Client: The target is a phosphatidylethanolamine-binding protein from hard ticks (Ixodidae), and the binder is an 81-residue minibinder.

Target sequence: MATTEVGQKPAPQRSKSPATSPPPTKSLSAATLGAMEALVPDVIPKPAKQVLAVKFKNGVEAHMGNTLTCDQTSAAPESISFKGPSSAFYTVVMVDPDAPSRSSARLRYWRHWLVLNVPNSCDVKAGDTVTQYAGPSPPKGTGPHRYALIVYSQGTNRITERDASVPDARGMFNLNHFVTQNKLGDPLAVNYFVCERS

Starting design: QSKYTVSRINFSASAEEQLAQFRELLAEVRANPVLMADEAVRKLADDLQETLSAPEPDKDAAEPGLFFVLVAVEESEERNA

This is the structural model for those sequences.
């Protein structure tokens, strides 16, 4: 029961199942880390340490690069979930780095969704929506497009829409400038899916 | 300098006004036989026309198509310069 290691408290014996599930492990599988590398450096500067849980209507979920249809993702996610300090606020963004296509991304990034001041509860509707959700609608014949959902921590500060300085047009959104200007740092949590209209 | 640019769209205007501007710009592109002979332009212009022909088109669904058409037009004009 007690360890003999100097300066460490003993590891307790595993008791019967607790009334609640233990928190999720923070380690990511090799497959998930590999899938997250597919966004580096196009969308994120380095792999995030969390996968953002993203659930659309009808039980459909993003799973780090799975293929979803435009119909499945036509409405904003019913829920997203991530872990972070309860005193912080969060920025949620969805972008397509592959406009007009993966091979010719001259319009990178297409801004599909942007919500400021999301509370730690992950209640996106309690945040301040700057860019209304627009589901994937890639033009036919442009091949598969990635749709990345990213959560950033704002720390304890709220960001006003005026200070966020987000352009009205959705195309050529400068994600890196937005992140730097608003002091958002590295992504807290990330997920993505692929969509194509054929 | 191309006359087919996103600067012709007032993105602060209502969705209805923006859709009208998308249609006007697309109609000008489709009226240009040199542009429509370019396969890349034609495919994207046809797709956008289909989207805009829906009974109640969604501005946010059409907006990517407009930008993609205009990129293809710019590239076509550069090839023919």

What is the site like?

Consultant: The target's strands supply Asp96, Trp110, His112, His145 and Tyr147. Its loops add nonpolar Pro100, Leu107 and Pro139, along with charged Arg106, Lys140, Asp168, Arg170 and Arg197. The binder meets them mainly with helix 4, helped by helix 3 and a loop. All structures and binding outcomes here are predicted rather than measured.

Client: What happens with Ser12Arg, Thr51Ile and Val71Asp in the binder?

Consultant: Loop residue Ser12 hydrogen-bonds to target Asp168, Thr51 in helix 3 grazes target Arg197, and Val71 in helix 4 rests against target Pro100, Arg106 and Leu107. The variant is far less likely to bind, by the model. It has no reliable placement, so the contacts cannot show which mutation is responsible.

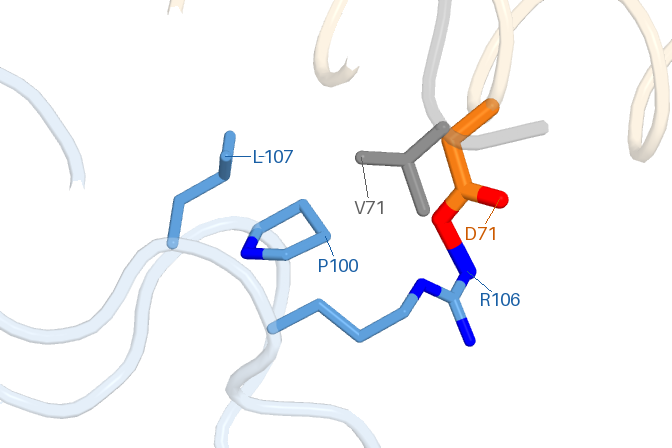
Val71Asp near target Pro100, Arg106 and Leu107, with the old side chain gray, the new one orange and target residues blue. The close-ups each come from a single predicted structure, whose polar contacts are dashed; the text goes by what most predictions agree on, which may be fewer bonds.

Client: And Asp60Leu with Glu63Ile, both in helix 4?

Consultant: Asp60 touches target Ala134 and forms a salt bridge with target Arg170. Glu63 lies against target Trp110 and Arg170, hydrogen-bonding to the arginine's backbone. Binding is predicted to be much weaker, so the starting design stays. No dependable complex emerges, plausibly because hydrocarbon side chains can replace neither polar link.

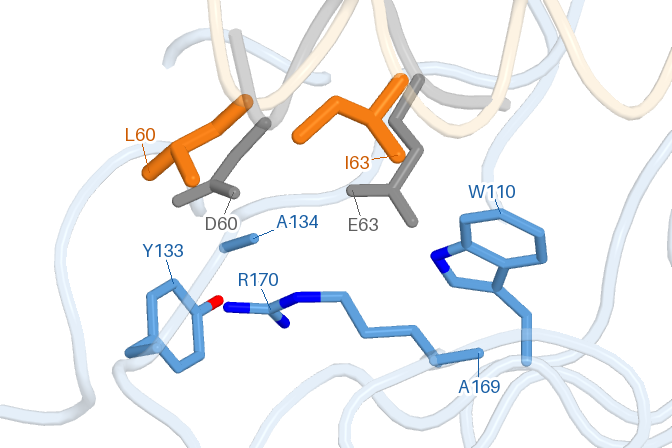
Asp60Leu and Glu63Ile near target Trp110, Ala134 and Arg170.

Client: What about Gln1Met, Ala61Lys and Val69Leu?

Consultant: Ala61 in helix 4 just reaches target Ser137, while Gln1 at the chain's start and Val69 in helix 4 have no lasting target contact. This variant is predicted to bind more tightly and becomes the best design so far. Lys61 lies against Ser137, and binder Leu44 gains contact with target Pro139. Lysine's reach may help, though Met1 and Leu69, still off the interface, could contribute indirectly.

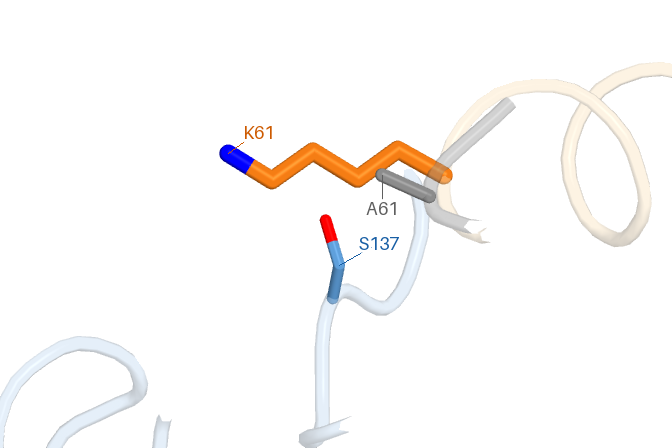
Ala61Lys beside target Ser137.

Client: From there, what do Glu63Arg and Phe67Thr do?

Consultant: Glu63 holds the backbone of target Arg170, and Phe67, a helical turn away, covers target Leu107, Trp110 and Gly171. Predicted binding is far weaker. The binder shifts, Arg63 finds no stable partner, and the binder's loop loses target Asp168 and Ala169, although Thr67 still meets Leu107 and Trp110. A positive charge near Arg170 may be the trouble.

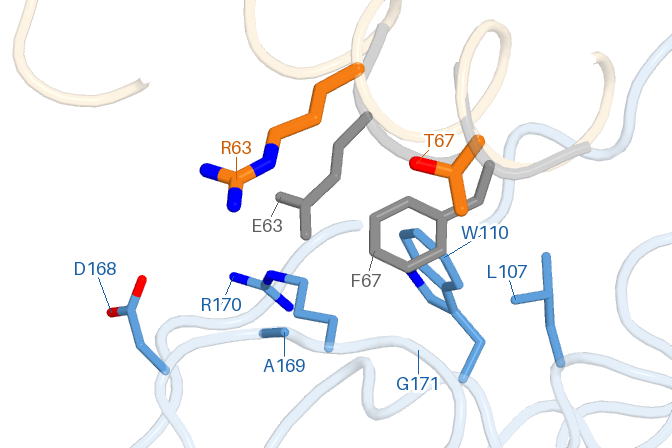
Glu63Arg and Phe67Thr with target Leu107, Trp110, Arg170 and Gly171.

Client: How about Asp47Tyr with Phe67Arg?

Consultant: Asp47 in helix 3 touches target Pro139 and Lys140 and pairs with target Arg197, while Phe67 sits on the target's Leu107 and Trp110 patch. The model makes binding much less likely and gives no trustworthy placement. Losing a salt bridge and putting charge on a nonpolar patch could both be costly.

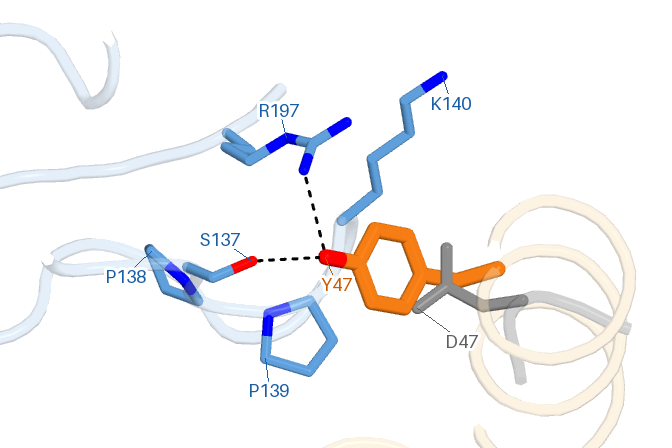
Asp47Tyr near target Pro139, Lys140 and Arg197.

Client: And Leu44Arg, Phe67Val and Glu74Gln?

Consultant: Leu44 in helix 3 touches target Pro139, Phe67 covers that same patch, and Glu74 in helix 4 pairs with target Arg106. Predicted binding is about the same, so these mutations are not kept. Arg44 retains Pro139 and hydrogen-bonds to the backbone of target Lys140, Val67 still meets target Leu107 and Trp110, and Gln74 only brushes Arg106. Gains and losses may cancel, and a smaller nonpolar residue at 67 seems tolerable in this combination.

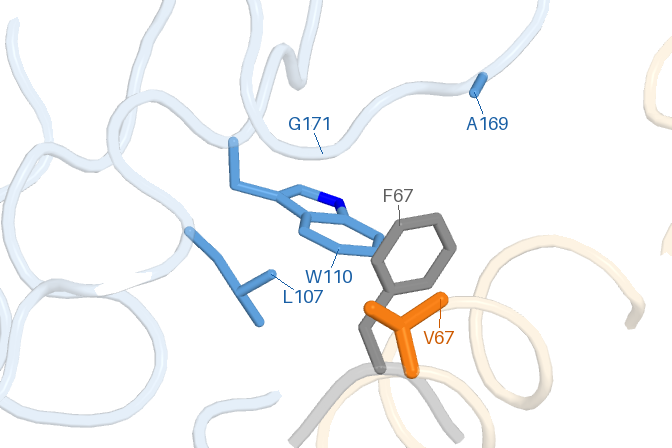
Phe67Val with target Leu107, Trp110, Ala169 and Gly171.

Client: What of Asp47Glu, Lys61His and Glu63Val?

Consultant: Asp47 pairs with target Arg197, Lys61 touches target Ser137, and Glu63 meets target Trp110 and Arg170. By the model, this variant is far less likely to bind. No clear arrangement emerges. Valine's side chain cannot make Glu63's hydrogen bond, a plausible cause, though the other mutations may contribute.

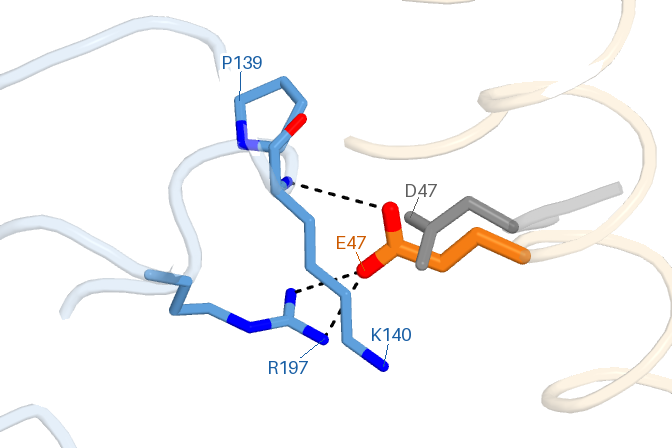
Asp47Glu near target Pro139, Lys140 and Arg197.

Client: What do Val34Glu and Leu69Val do?

Consultant: Neither Val34 in helix 2 nor Leu69 keeps contact with the target. The variant is predicted to bind more weakly. Both new residues also stay clear of it, while binder Glu50 loses its salt bridge to target Lys140 and binder Glu78 gains one to target Arg106. Direct contacts don't explain this; the binder's own packing or helix stability may be involved.

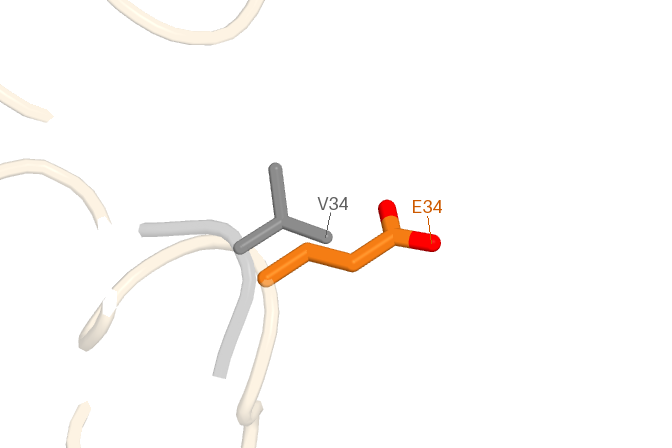
Val34Glu, with no target residue near enough to draw.

Client: And Leu44Ile, Glu75Lys and Glu78Ile?

Consultant: Leu44 touches target Pro139. In helix 4, Glu75 forms a salt bridge with target Arg106, which Glu78 skims. Binding becomes much less likely in the model, with no reliable complex. Removing two acids and placing lysine near that arginine probably turns attraction into repulsion.

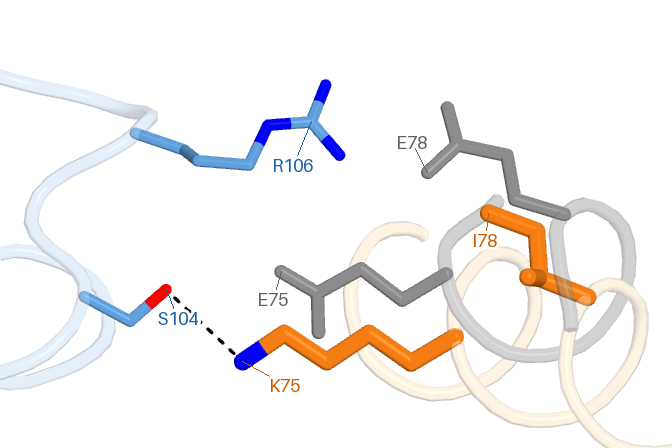
Glu75Lys and Glu78Ile near target Ser104 and Arg106.

Client: What about Ser12Arg with Val71Asp?

Consultant: Ser12 hydrogen-bonds to target Asp168, and Val71 leans on target Arg106 and Leu107. The pair is predicted to bind more tightly and joins the best design so far. Arg12 forms a salt bridge with Asp168, and Asp71 forms one with Arg106 while still touching Leu107, so matching charges probably help. Both mutations appeared earlier alongside Thr51Ile, which casts suspicion on that change, although the background also differed.

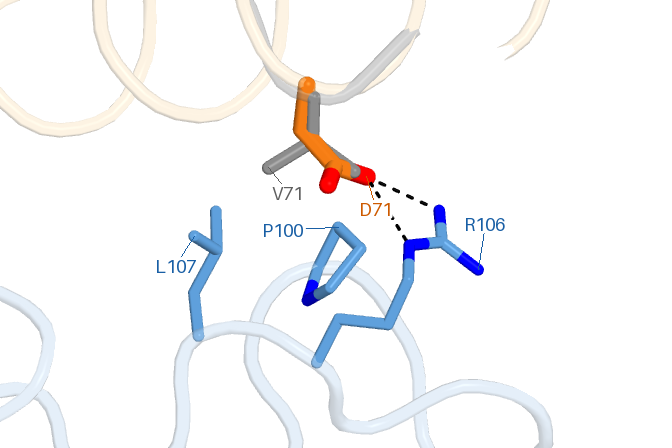
Val71Asp beside target Pro100, Arg106 and Leu107.

Client: How do Arg12His, Leu44Trp and Glu50Tyr fare?

Consultant: Arg12 pairs with target Asp168, Leu44 now lightly touches target Pro139 and Thr142, and Glu50 in helix 3 pairs with target Lys140. The model finds binding far less likely and offers no convincing placement. Giving up two salt bridges is a likely cost, and tryptophan's bulk may add to it.

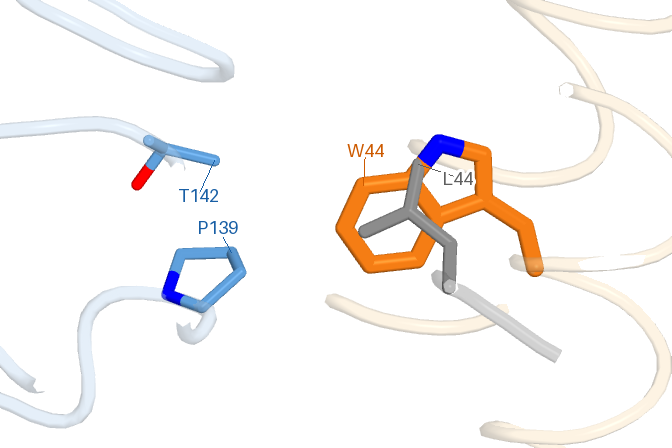
Leu44Trp near target Pro139 and Thr142.

Client: And Leu44Trp with Pro64Trp?

Consultant: Leu44 skims target Pro139 and Thr142, and Pro64 in helix 4 rests on target Trp110. This variant is predicted to bind much more weakly. Trp44 presses against Pro139 and Thr142, and Trp64 spans target Trp110, Ser137, Pro138 and Pro139, but binder Asp47 and Glu50 lose their salt bridges. The large rings may gain contact at the price of displacing helix 3's acids.

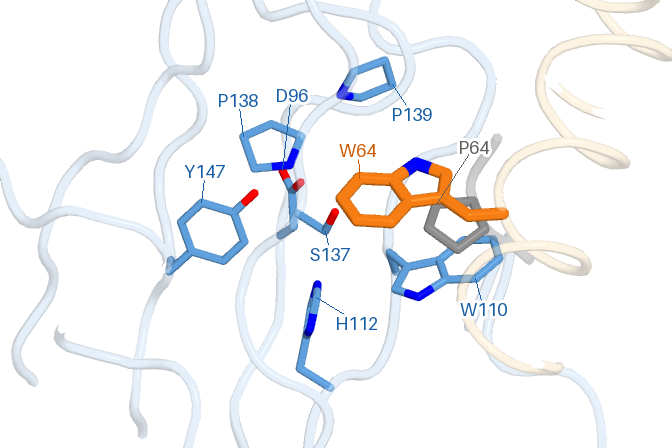
Pro64Trp among target Asp96, Trp110, His112, Pro139 and Tyr147.

Client: What happens with Asp60Asn, Gly65Ala and Phe68Tyr, all in helix 4?

Consultant: Asp60 pairs with target Arg170, and Gly65 grazes target Pro139. Phe68 nestles among target Ala99, Pro100, Leu107, Trp110, Pro139, Thr142 and His145. Modelled binding is essentially unchanged, and the best design so far stands. Asn60 loses the salt bridge, Ala65 has no lasting contact, and Tyr68 meets target Pro100, Leu107, Pro138 and Pro139. This suggests that the bridge is dispensable here and that another aromatic ring can serve at 68.

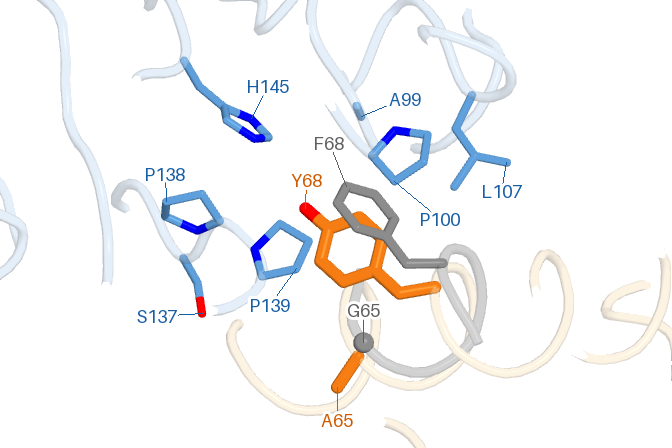
Phe68Tyr and Gly65Ala near target Pro100, Leu107, Pro138 and Pro139.

Client: And Glu63Ile with Phe68Met?

Consultant: Glu63 touches target Trp110 and bonds to the backbone of target Arg170, while Phe68 fills that largely nonpolar pocket. The prediction is much weaker binding. The binder moves, with Ile63 on target Leu107 and Trp110 and Met68 reaching only target Pro100, Pro139 and Thr142. Binder Arg12 loses target Asp168. Every variant replacing Glu63 so far fares badly, suggesting that it positions the helix, though none changes it alone.

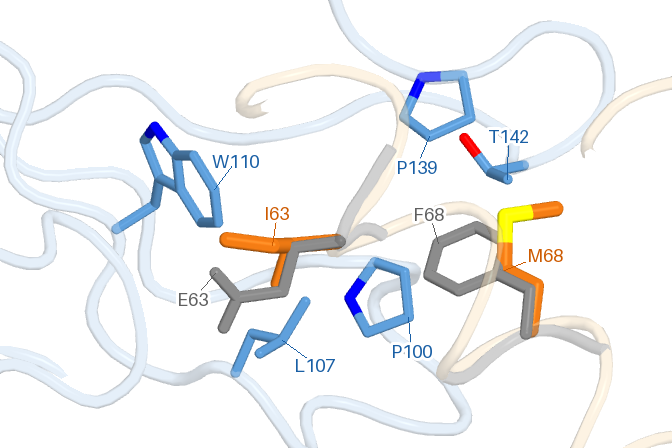
Phe68Met and Glu63Ile near target Pro100, Leu107, Trp110 and Pro139, with the old binder overlaid on the new pose.

Client: What about Lys61Asn, Phe67Leu and Glu75Trp?

Consultant: Lys61 touches target Ser137, Phe67 meets target Trp110 and Gly171, and Glu75 pairs with target Arg106. The variant is much less likely to bind, by the model, and its position is uncertain. Since valine seems tolerable at 67, losing Glu75's charge or Lys61's reach looks more suspect than the leucine.

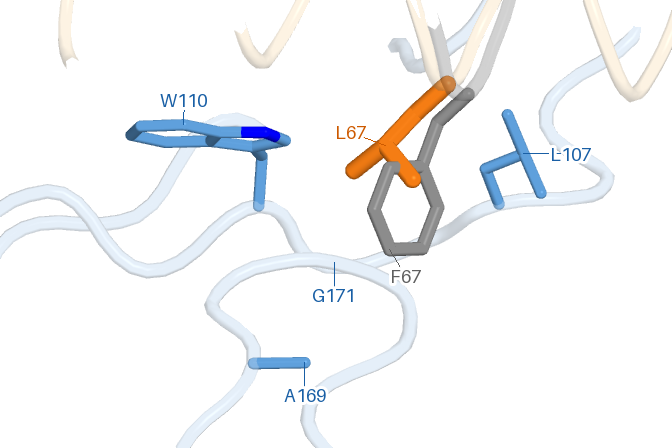
Phe67Leu with target Leu107, Trp110, Ala169 and Gly171.

Client: How about Phe11Asp with Asp71Asn?

Consultant: Loop residue Phe11 lies over target Asp168 and Ala169, and Asp71 pairs with target Arg106. Binding is computed to be far weaker. Asp11 puts a negative charge beside Asp168, Asn71 loses the salt bridge, and binder Glu63 loses its hydrogen bond. Repulsion at one spot and lost attraction at another probably combine.

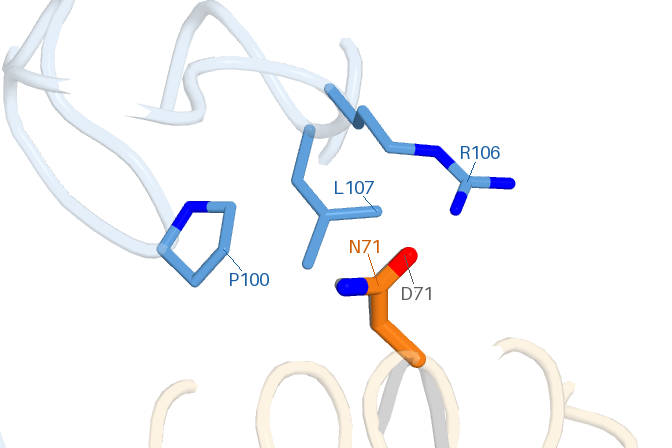
Asp71Asn near target Pro100, Arg106 and Leu107.

Client: And Met1Gln with Pro64Lys?

Consultant: Met1 has no stable target contact, and Pro64 rests on target Trp110. This variant is predicted to bind more tightly and becomes the best design so far. Lys64 keeps Trp110, forms a salt bridge with target Asp96 and hydrogen-bonds to target His112 and Tyr147, though binder Lys61 now sits near the like charge of target Arg197. With Gln1 off the interface, lysine is the likelier cause: its slender chain can pass along the tryptophan to reach polar partners. Removing proline may also favor the helix.

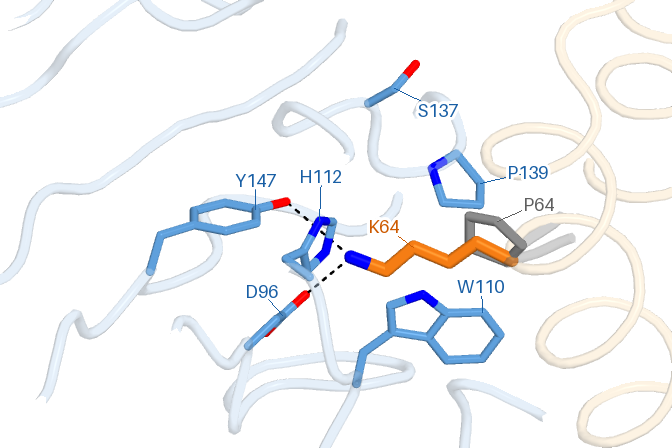
Pro64Lys among target Asp96, Trp110, His112 and Tyr147.

Client: Which design is best overall?

Consultant: That one, with this sequence: QSKYTVSRINFRASAEEQLAQFRELLAEVRANPVLMADEAVRKLADDLQETLSAPEPDKDKAEKGLFFLLDAVEESEERNA

It carries Ser12Arg, Ala61Lys, Pro64Lys, Val69Leu and Val71Asp, with position 1 back to glutamine. It is predicted to bind far more tightly than the start, and its interface is modelled with confidence.

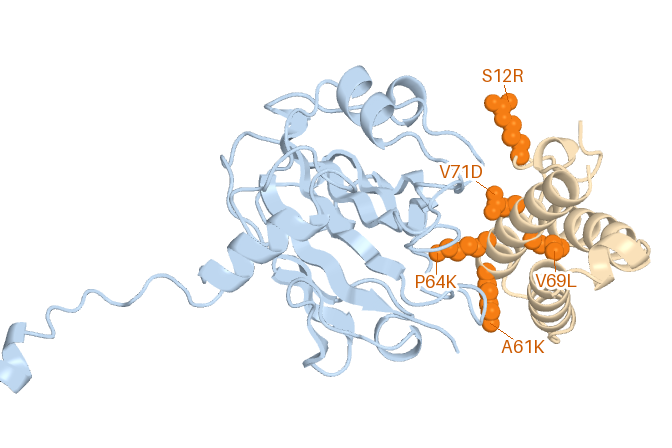
The final complex, with the target pale blue, the binder pale orange and side chains that differ from the start as orange spheres.

Client: So what does this target want from a binder?

Consultant: The predictions favor a helix with a nonpolar center and matched charges around it. An aromatic residue at binder position 68 suits the pocket by target Pro100, Leu107 and Pro139, and a nonpolar one at 67 covers target Trp110. Beside them, binder Glu63 holds the backbone of target Arg170, and binder Lys64 reaches target Asp96, His112 and Tyr147.

Around the edge, they favor acids at 71 and 75 for target Arg106, and at 47 and 50 for target Arg197 and Lys140, with binder Phe11 and Arg12 against target Asp168. Binder Lys61 and Leu69 seem worth keeping, for less clear reasons.

Because mutations always come in groups here, single-position lessons remain inferences. Still, the predictions disfavor replacing Glu63, placing like charges by target Arg106 or Asp168, putting polar or charged residues at 67, and crowding 44 and 64 with tryptophans.